# Designing a minibinder against a DUF4158 domain-containing protein

## The target and its site

The target was a DUF4158 domain-containing protein from the Bacillus cereus group, and the sequence used may represent just one of its domains.

Target sequence: MVSMQETAYPRLKSCPNYKELEKLFSPTSSEISWVKQKARNPFSQLGLLTMLKTFQCLNYFLPIRDTSSVIIEHIARKAKLDSPDQAEWDSYHRSGTGIRQIAMIREYRQAKIFNNQTHQIM

The site combined nonpolar and charged surfaces. At one end, Y60, F61 and P63 lay in a loop near the helical residues I99 and I102. R106, R109 and Q110 formed a polar, positively charged middle, followed by I113, F114, Q117 and I121.

The binder was a helical protein of 89 residues.

Starting sequence: PSKAEREYRKILKRFVKKQNEIAEQAMSGELNMEEALKAGEKAHKKSMKEVEATPTDDEPLRIRFMYALQNVLAAVEEFIMLYFIRKAQ

Here is the predicted structure of the unmutated complex.
């Protein structure tokens, strides 16, 4: 049975070092291709990609506003995406785009689970 | 806690209870994997509408609970999928 905490979740370390950035928060080419397919503009792509990588690390969804700028900037560099200004981030936070993008990541994770299981059967 | 926060906590508690019930129905064979995942999504849509309908002047609080609902859903979805995939092996 899955155990749930109603109001608590783990937190990221305040500042990952260089090795942690490279190991945990470097998007693959397939992940970059996927976000370009799912989001229309570069800052929505960065938002989606950032939440994907942090979810893979934390196993829960952390809002972008709570994510270290060091992590966001690393991902932007690796994906060759412009970092949005504060007004663009404020618009993203207000728009519900993050909520919709979480649903996309849940779907992506489900496909990854099936792929891993298929290889194990074979 | 504010009146809105108390309502969001009640919504979240009901949602967690419902998601655990769905997981139990899946393990008992009452629901197959597709049915369980669909029931989880339906319950999520209902709870999201309840949060959206509960007034507050603290929008960050409302968004926090919307994230909490999806985090619960994601954990239960993964549990259900792995249960059925491993059982089929």
């Amino acid at each position: 049975m899955v155990s749930m905490q109603e109001t608590a979740y783990p937190r990221l370390k305040s500042c990952p070092n260089y090795k942690e950035l490279e190991k945990l928060f470097s998007p693959t080419s397939s992940e970059i291709s996927w976000v370009k397919q799912k989001a229309r503009n570069p800052f929505s792509q960065l938002g989606l990609l950032t939440m994907l990588k942090t979810f893979q690390c934390l196993n829960y969804f952390l809002p972008i506003r709570d994510t270290s700028s060091v992590i966001i900037e690393h991902i932007a560099r690796k994906a060759k995406l412009d970092s949005p200004d504060q007004a663009e981030w404020d618009s993203y936070h207000r728009s519900g785009t993050g909520i919709r993008q979480i649903a996309m990541i849940r779907e992506y994770r489900q496909a990854k689970i099936f792929n891993n299981q298929t290889h194990q059967i074979m | 806690p504010s009146k809105a926060e108390r309502e969001y906590r009640k919504i979240l508690k009901r949602f967690v209870k419902k998601q655990n019930e769905i997981a139990e129905q899946a393990m008992s064979g009452e629901l197959n994997m597709e049915e369980a995942l669909k029931a989880g999504e339906k319950a999520h849509k209902k709870s999201m509408k309840e949060v959206e309908a509960t007034p507050t002047d603290d929008e960050p609080l409302r968004i926090r609970f919307m994230y909490a609902l999806q985090n619960v859903l994601a954990a239960v979805e993964e549990f259900i999928m792995l249960y059925f995939i491993r059982k089929a092996q």

Its third helix ran along the site, bringing Y67, Q70 and N71 to the loop end, E77 and E78 to the arginines, and M81, L82 and I85 to the far end. Its first helix touched the target's N-terminus. Each variant was compared with the parent sequence, meaning the best design up to that point. All structures and binding changes described here were computational predictions, not experimental observations.

## E34K/P60K

Of the parent sequence and the E34K/P60K variant, neither was predicted to be the better binder. Binder position 34, in helix 2, had no lasting contact with the target with either charge. In helix 3, P60 had grazed the target's R65, and lysine put a positive charge beside that arginine. Like charges repel, but these long side chains may have had room to turn apart. The parent was kept.

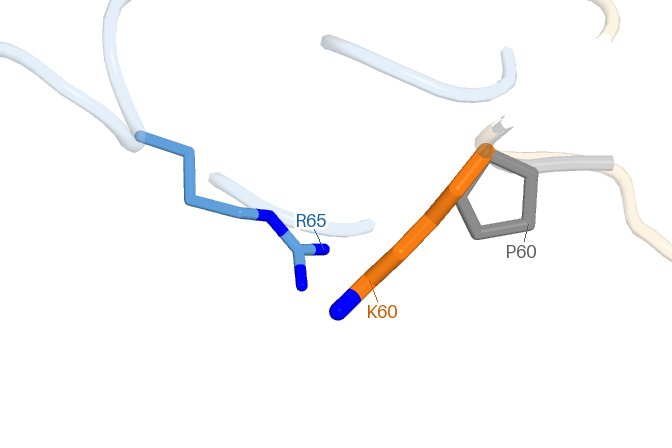
P60K beside the target's R65, with the old side chain in gray, the new one in orange and target residues in blue. Each close-up shows one of several predicted models, with close polar atoms joined by dashes; some don't hold up in repeat predictions, and the text doesn't count them.

## A23V/N71I

Due to A23V/N71I, the predicted interaction was severely undermined. N71, in helix 3, had rested against the target's Y60 and F61 and formed a hydrogen bond to the F61 backbone. Isoleucine, whose side chain cannot form hydrogen bonds, held none of these contacts, and the binder adopted a different pose. In helix 1, V23 brushed the target's I99, whereas alanine had made no stable contact. Losing the backbone bond was a plausible cause, although the substitutions were not tested separately. Both were discarded.

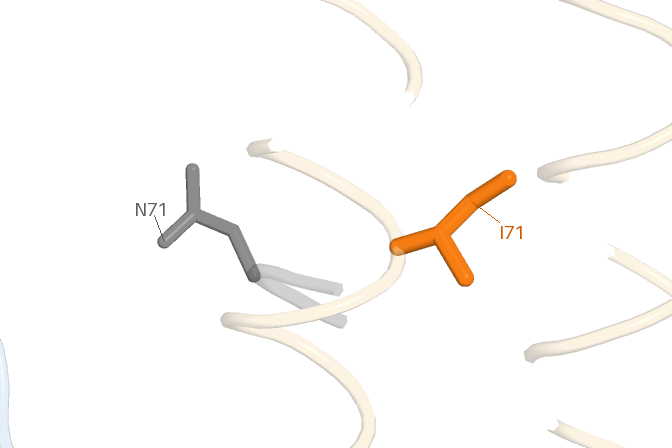
N71I, with the old binder superimposed on the new pose and no target residue near enough to draw.

## L12Y

Predicted binding with L12Y held steady. Neither leucine nor tyrosine at this helix 1 position engaged the target consistently, so the aromatic ring and hydroxyl group apparently added nothing to the interface in this pose. The parent was unchanged.

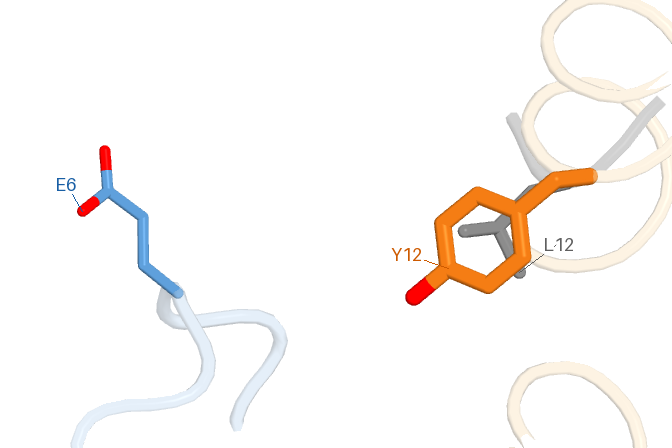
L12Y, shown with the target's E6.

## E24A

With E24A, the binder's predicted affinity stayed about where it was. E24, in helix 1, had leaned on the target's M1, and the shorter alanine lost that contact. Chain ends are often mobile, which may explain why touching this one counted for little. The substitution was not retained.

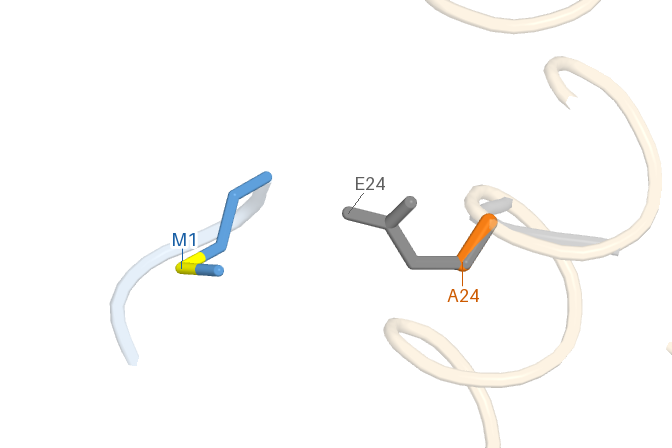
E24A near the target's M1.

## K13R/V16Q

Between the parent and the K13R/V16Q variant, the predictions found no clear difference in binding. In helix 1, K13 had touched the target's E6 and V16 its M4, and neither replacement kept its contact. The binder moved somewhat: Q70 gained a hydrogen bond to the backbone of target A103 and A74 reached F61, while E78 left I113 and I85 left F114. These gains and losses may have offset one another. The parent stood.

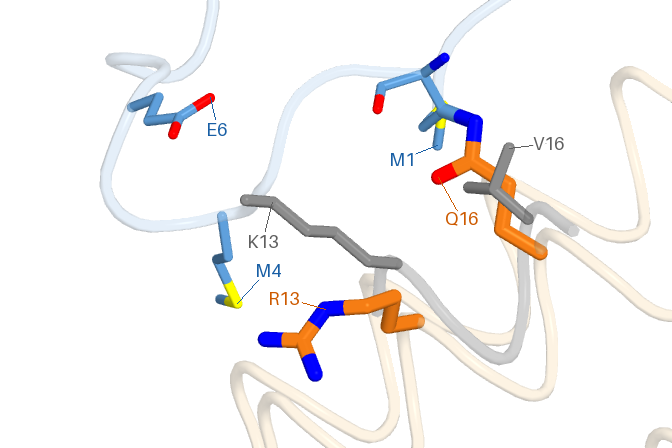
K13R and V16Q with the target's M1, M4 and E6.

## Q70N

Due to Q70N, the modelled interaction was reinforced. Q70, in helix 3, had lain against the target's I102 and formed hydrogen bonds to R106 and the I99 backbone. Asparagine, which carries the same amide on a chain one carbon shorter, kept only the I102 contact. Meanwhile, the binder's Y67 gained contact with the target's M51.

The shorter side chain may have let the helix settle more comfortably. Hydrogen bonds at an interface replace bonds to water, so giving them up need not be costly. This variant became the parent.

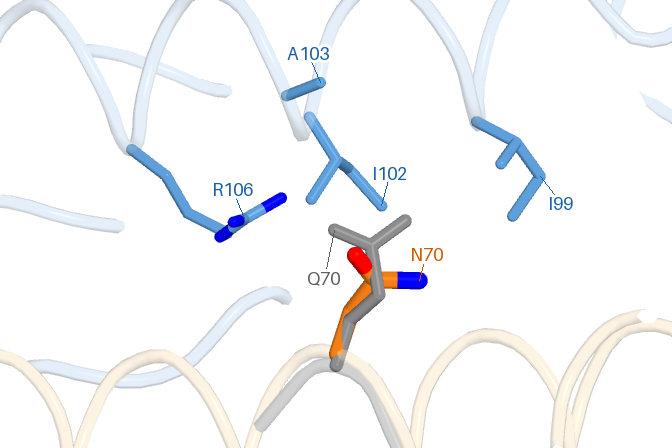
Q70N among the target's I99, I102, A103 and R106.

## P60A/Y67N

Binding with P60A/Y67N was predicted to worsen. At binder position 60, alanine skimmed the target's R65 just as proline had. Further along helix 3, Y67 had nestled among the target's M51, F61, P63, I99 and I102. Asparagine kept F61 and P63 and added a hydrogen bond to the F61 backbone, but no longer reached the methionine or the isoleucines.

New contacts from binder M48 to target I99 and from binder I63 to target R65 did not compensate. The likeliest explanation was that a small amide could not fill the hydrophobic space left by the ring, though Y67N was not tested alone. The pair was dropped.

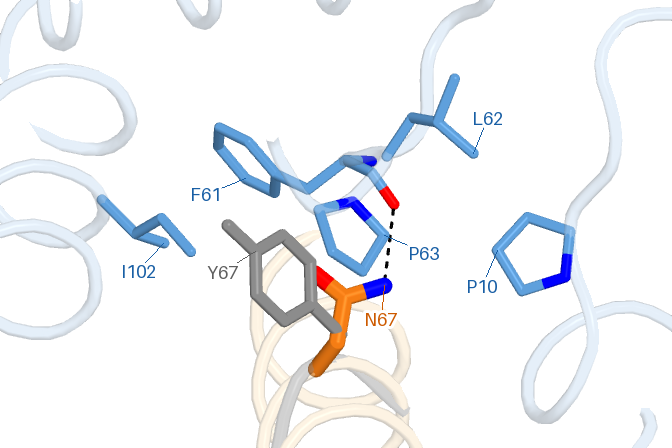
Y67N, with the old binder superimposed on the new pose, beside the target's P10, F61, L62, P63 and I102.

## E77R

With E77R, the computed affinity fell. E77, in helix 3, had made a salt bridge with the target's R106 and a hydrogen bond to Q110. Arginine preserved the hydrogen bond but set a positive charge next to R106, and this switch from attraction to repulsion probably explained the decline.

Elsewhere, the binder's M33 reached F114 and N70 bonded to R106, while Y67, I85 and Q89 lost touch with the target's M51, Q117 and I121, respectively. Glutamate was kept.

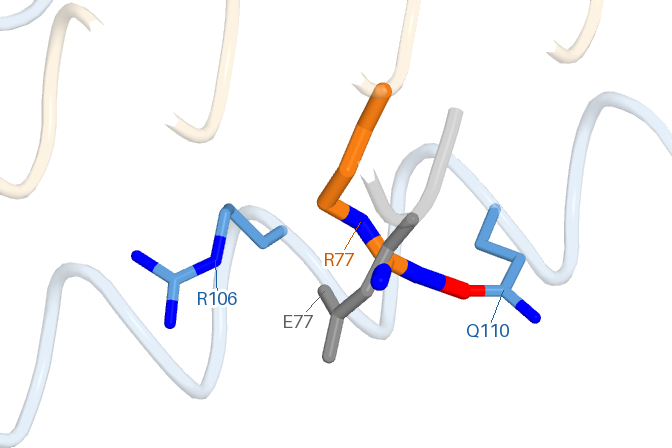
E77R facing the target's R106 and Q110.

## I63Y

Neither the parent nor the I63Y variant emerged as the stronger predicted binder. The binder's I63, early in helix 3, had only brushed the target's H93. Tyrosine lay against the target's R94 and I99 and formed a hydrogen bond to the R94 backbone. The contacts did not explain why this fuller engagement brought no benefit, and isoleucine stayed.

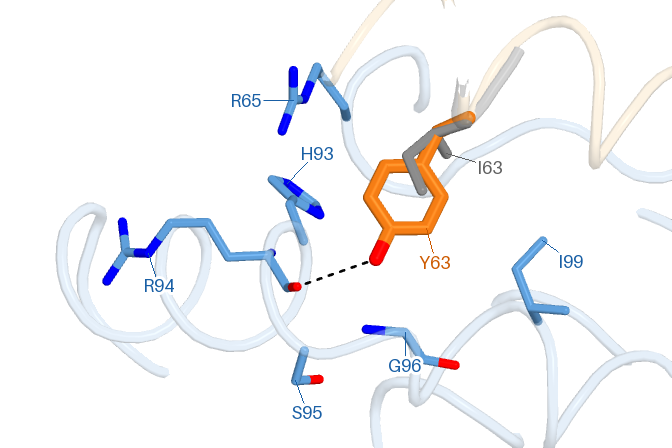
I63Y with the target's R65, H93, R94, S95, G96 and I99.

## L12Y/E41R

Due to L12Y/E41R, the predicted interaction was strengthened. Binder position 12 again had no persistent contact. In helix 2, E41 had formed a salt bridge with the target's R106, whereas arginine brought a like charge near R106 and formed a hydrogen bond to Q110. The binder shifted, with Y67 losing the target's M51 and M81 losing I113.

Because L12Y had been neutral in an earlier parent, E41R was the likelier contributor, but it was never tested alone. The Q110 bond or the adjusted pose may have outweighed the repulsion, since charge alone would have suggested the opposite result. Both substitutions were carried forward.

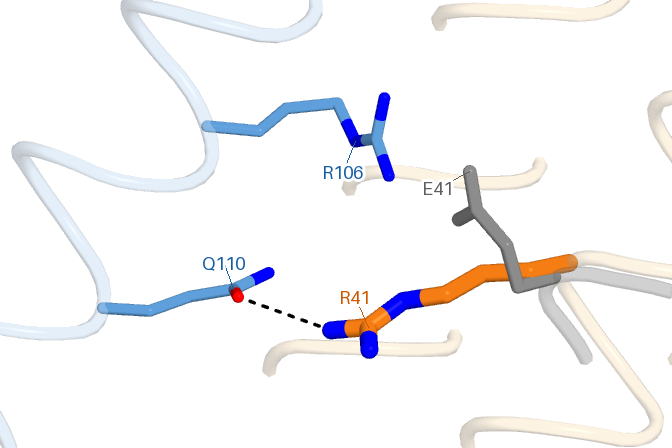
E41R next to the target's R106 and Q110.

## A74Y

Modelled binding with A74Y worsened sharply. A74, in the middle of helix 3, had sat against the target's R106. Tyrosine touched F55, F61, R106 and R109 and formed a hydrogen bond to R109, while the binder's M48 and Y67 gained contacts with I99 and M51, respectively.

The added contacts did not account for the loss. One possibility was that the ring crowded a spot where the helix lay close to the target, with room for little more than a methyl group. Alanine was retained.

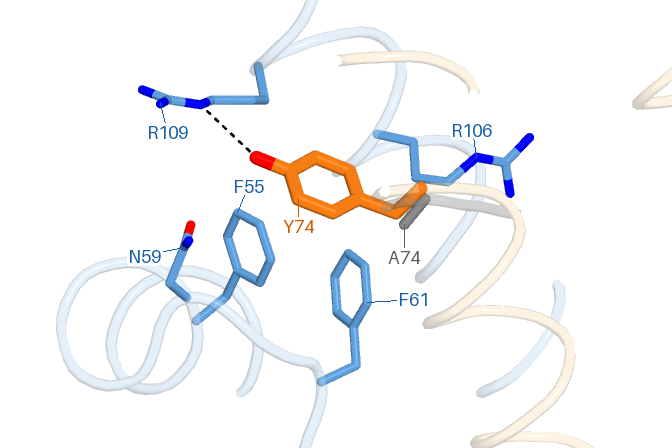
A74Y among the target's F55, N59, F61, R106 and R109.

## N71S

With N71S, the predicted affinity rose. Serine gave up asparagine's packing against the target's F61, but kept the Y60 contact and the hydrogen bond to the F61 backbone. The binder shifted, and its Y12, M48 and P60 came to rest against the target's A8, I99 and R65, respectively.

Serine may have supplied the same bond in less space, allowing a better fit elsewhere. That reading also suited the earlier variant with isoleucine, which offered bulk without the bond. This variant became the parent.

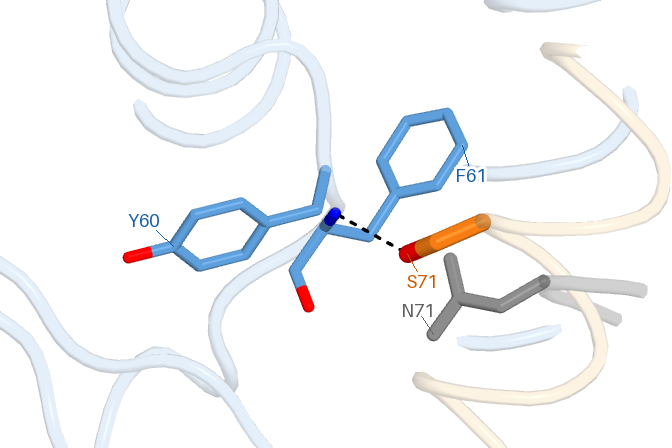
N71S beside the target's Y60 and F61.

## I85V

Of the parent and the I85V variant, neither had the edge in predicted binding. I85, near the end of helix 3, had touched the target's F114 and Q117. Valine, smaller by one carbon, reached only Q117, suggesting that this residue's contact with F114 contributed little. Isoleucine remained.

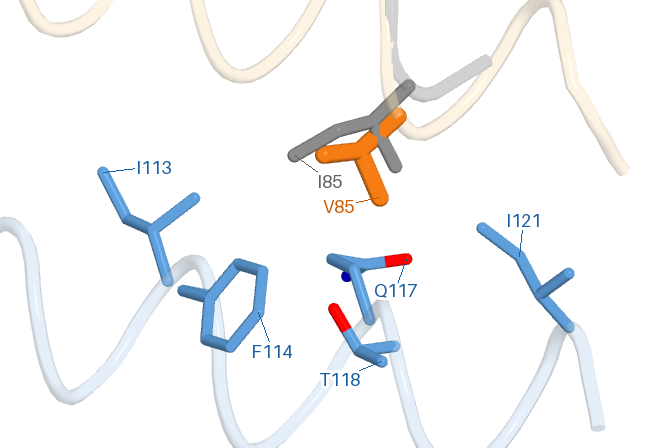
I85V with the target's I113, F114, Q117, T118 and I121.

## R9K

R9K left the modelled interaction essentially undisturbed. This helix 1 substitution conserved the positive charge, and neither side chain made lasting contact with the target. Elsewhere, binder F79 met target V2 and binder I63 left target H93, with no apparent net effect. The parent was kept.

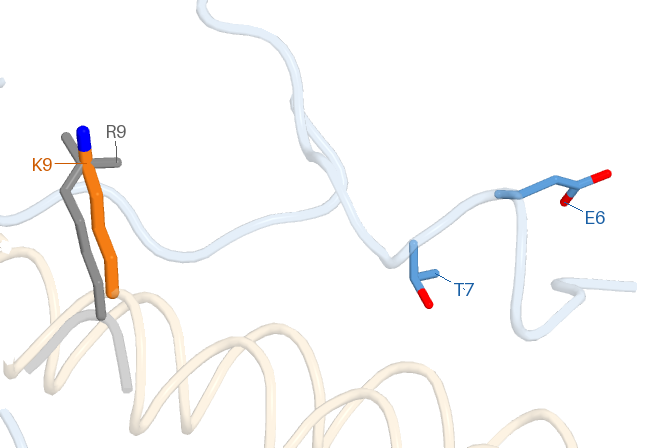
R9K, shown with the target's E6 and T7.

## E5I/L82I

Binding with E5I/L82I held, according to the prediction. In helix 1, isoleucine lost the faint contact E5 had made with the target's Y9. In helix 3, L82 had rested on the target's I113, which the differently branched isoleucine only grazed. The binder's R64 also stopped packing against the target's D66. These contacts seemed to tolerate some loosening, and neither substitution was adopted.

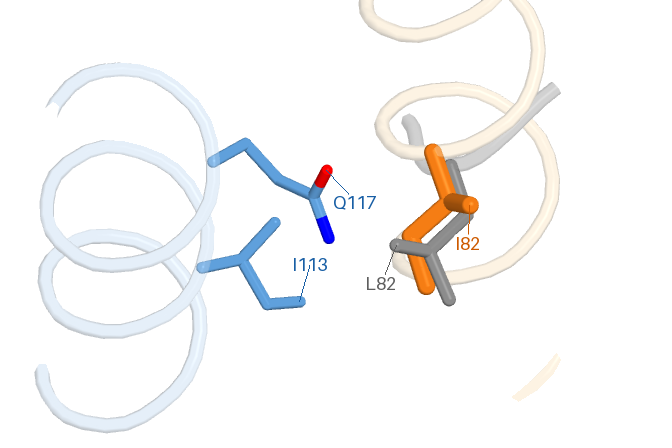
L82I near the target's I113 and Q117.

## A75F/E78W

With A75F/E78W, the expected affinity fell steeply. Both positions lay in helix 3, and position 75 had no stable target contact before or after. E78 had lain against the target's R109 and I113 and formed a salt bridge with R109. Tryptophan lost all of this and merely brushed R106, with the binder in a different pose.

Removing the charge partner of R109 probably hurt, but the bulk of either new ring could also have displaced the helix. Both substitutions were rejected.

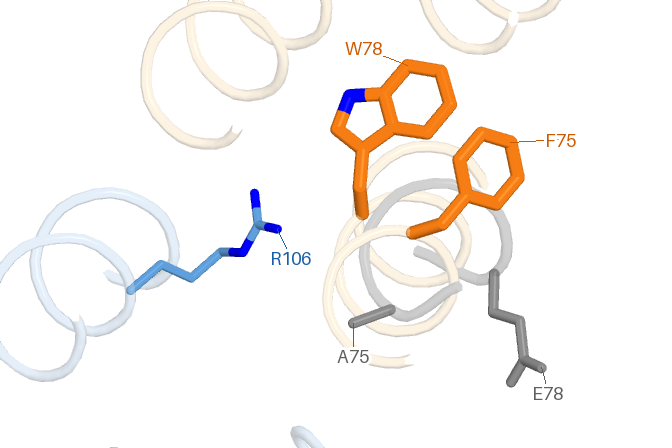
E78W and A75F, with the old binder superimposed on the new pose, and the target's R106.

## F65Y

The predictions did not separate the parent from the F65Y variant as binders. The binder's F65, in helix 3, had lightly touched the target's Y9. Tyrosine made no consistent contact, and binder Y12 lost target A8. Once again, contacts near the target's N-terminus appeared to matter little. The parent stood.

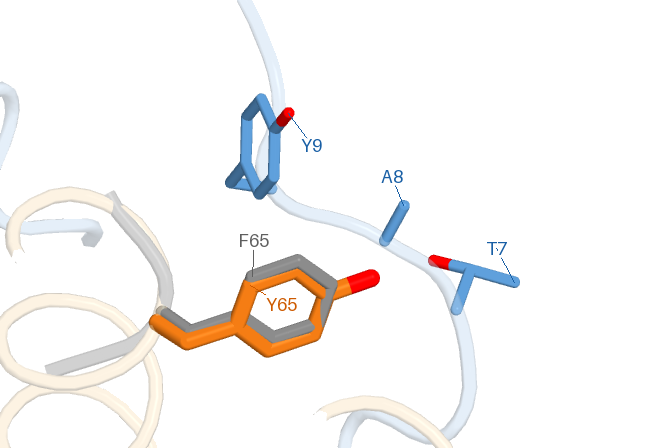
F65Y with the target's T7, A8 and Y9.

## The final design

The best design overall carried L12Y/E41R/Q70N/N71S. It was predicted to bind far better than the starting design, and its interface was modelled with confidence.

Final sequence: PSKAEREYRKIYKRFVKKQNEIAEQAMSGELNMEEALKAGRKAHKKSMKEVEATPTDDEPLRIRFMYALNSVLAAVEEFIMLYFIRKAQ

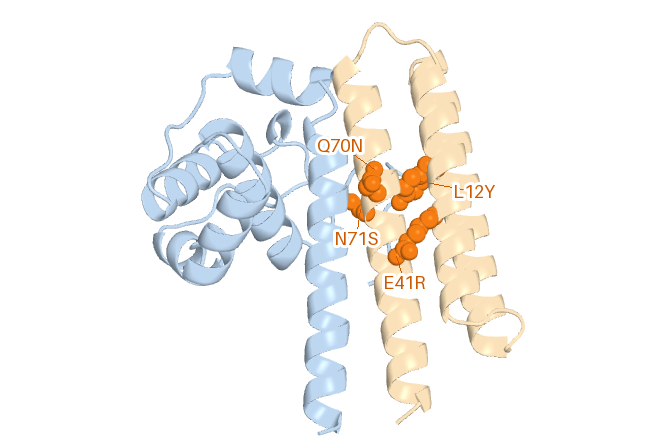
The final complex, with the target in pale blue, the binder in pale orange and side chains that differ from the start as orange spheres.

## What this target wanted from a binder

The predictions favored an interface carried by helix 3. At the loop end, they supported a large aromatic residue at binder position 67, where tyrosine sat among the target's M51, F61, L62, P63, I99 and I102, although that evidence came from a double substitution. Beside it, they preferred compact polar side chains: asparagine at 70 against I102, and serine at 71 bonded to the F61 backbone.

In the middle of the site, the predictions favored a small residue at binder position 74 and glutamates at 77 and, less certainly, 78, paired with the target's R106 and R109. Arginine at binder position 41, reaching Q110, was favored in combination with L12Y, so the effect of a charge seemed to depend on its placement. At the far end, the binder's hydrophobic M33, M81, L82 and I85 covered I113 and F114, and conservative changes at 82 and 85 were tolerated. Changes facing the target's N-terminus made little difference.

The predictions argued against a bulky ring at binder position 74 and a positive charge at 77. From paired substitutions, they also warned against a small polar residue at 67, a branched hydrophobic residue at 71, and large aromatics introduced together at 75 and 78.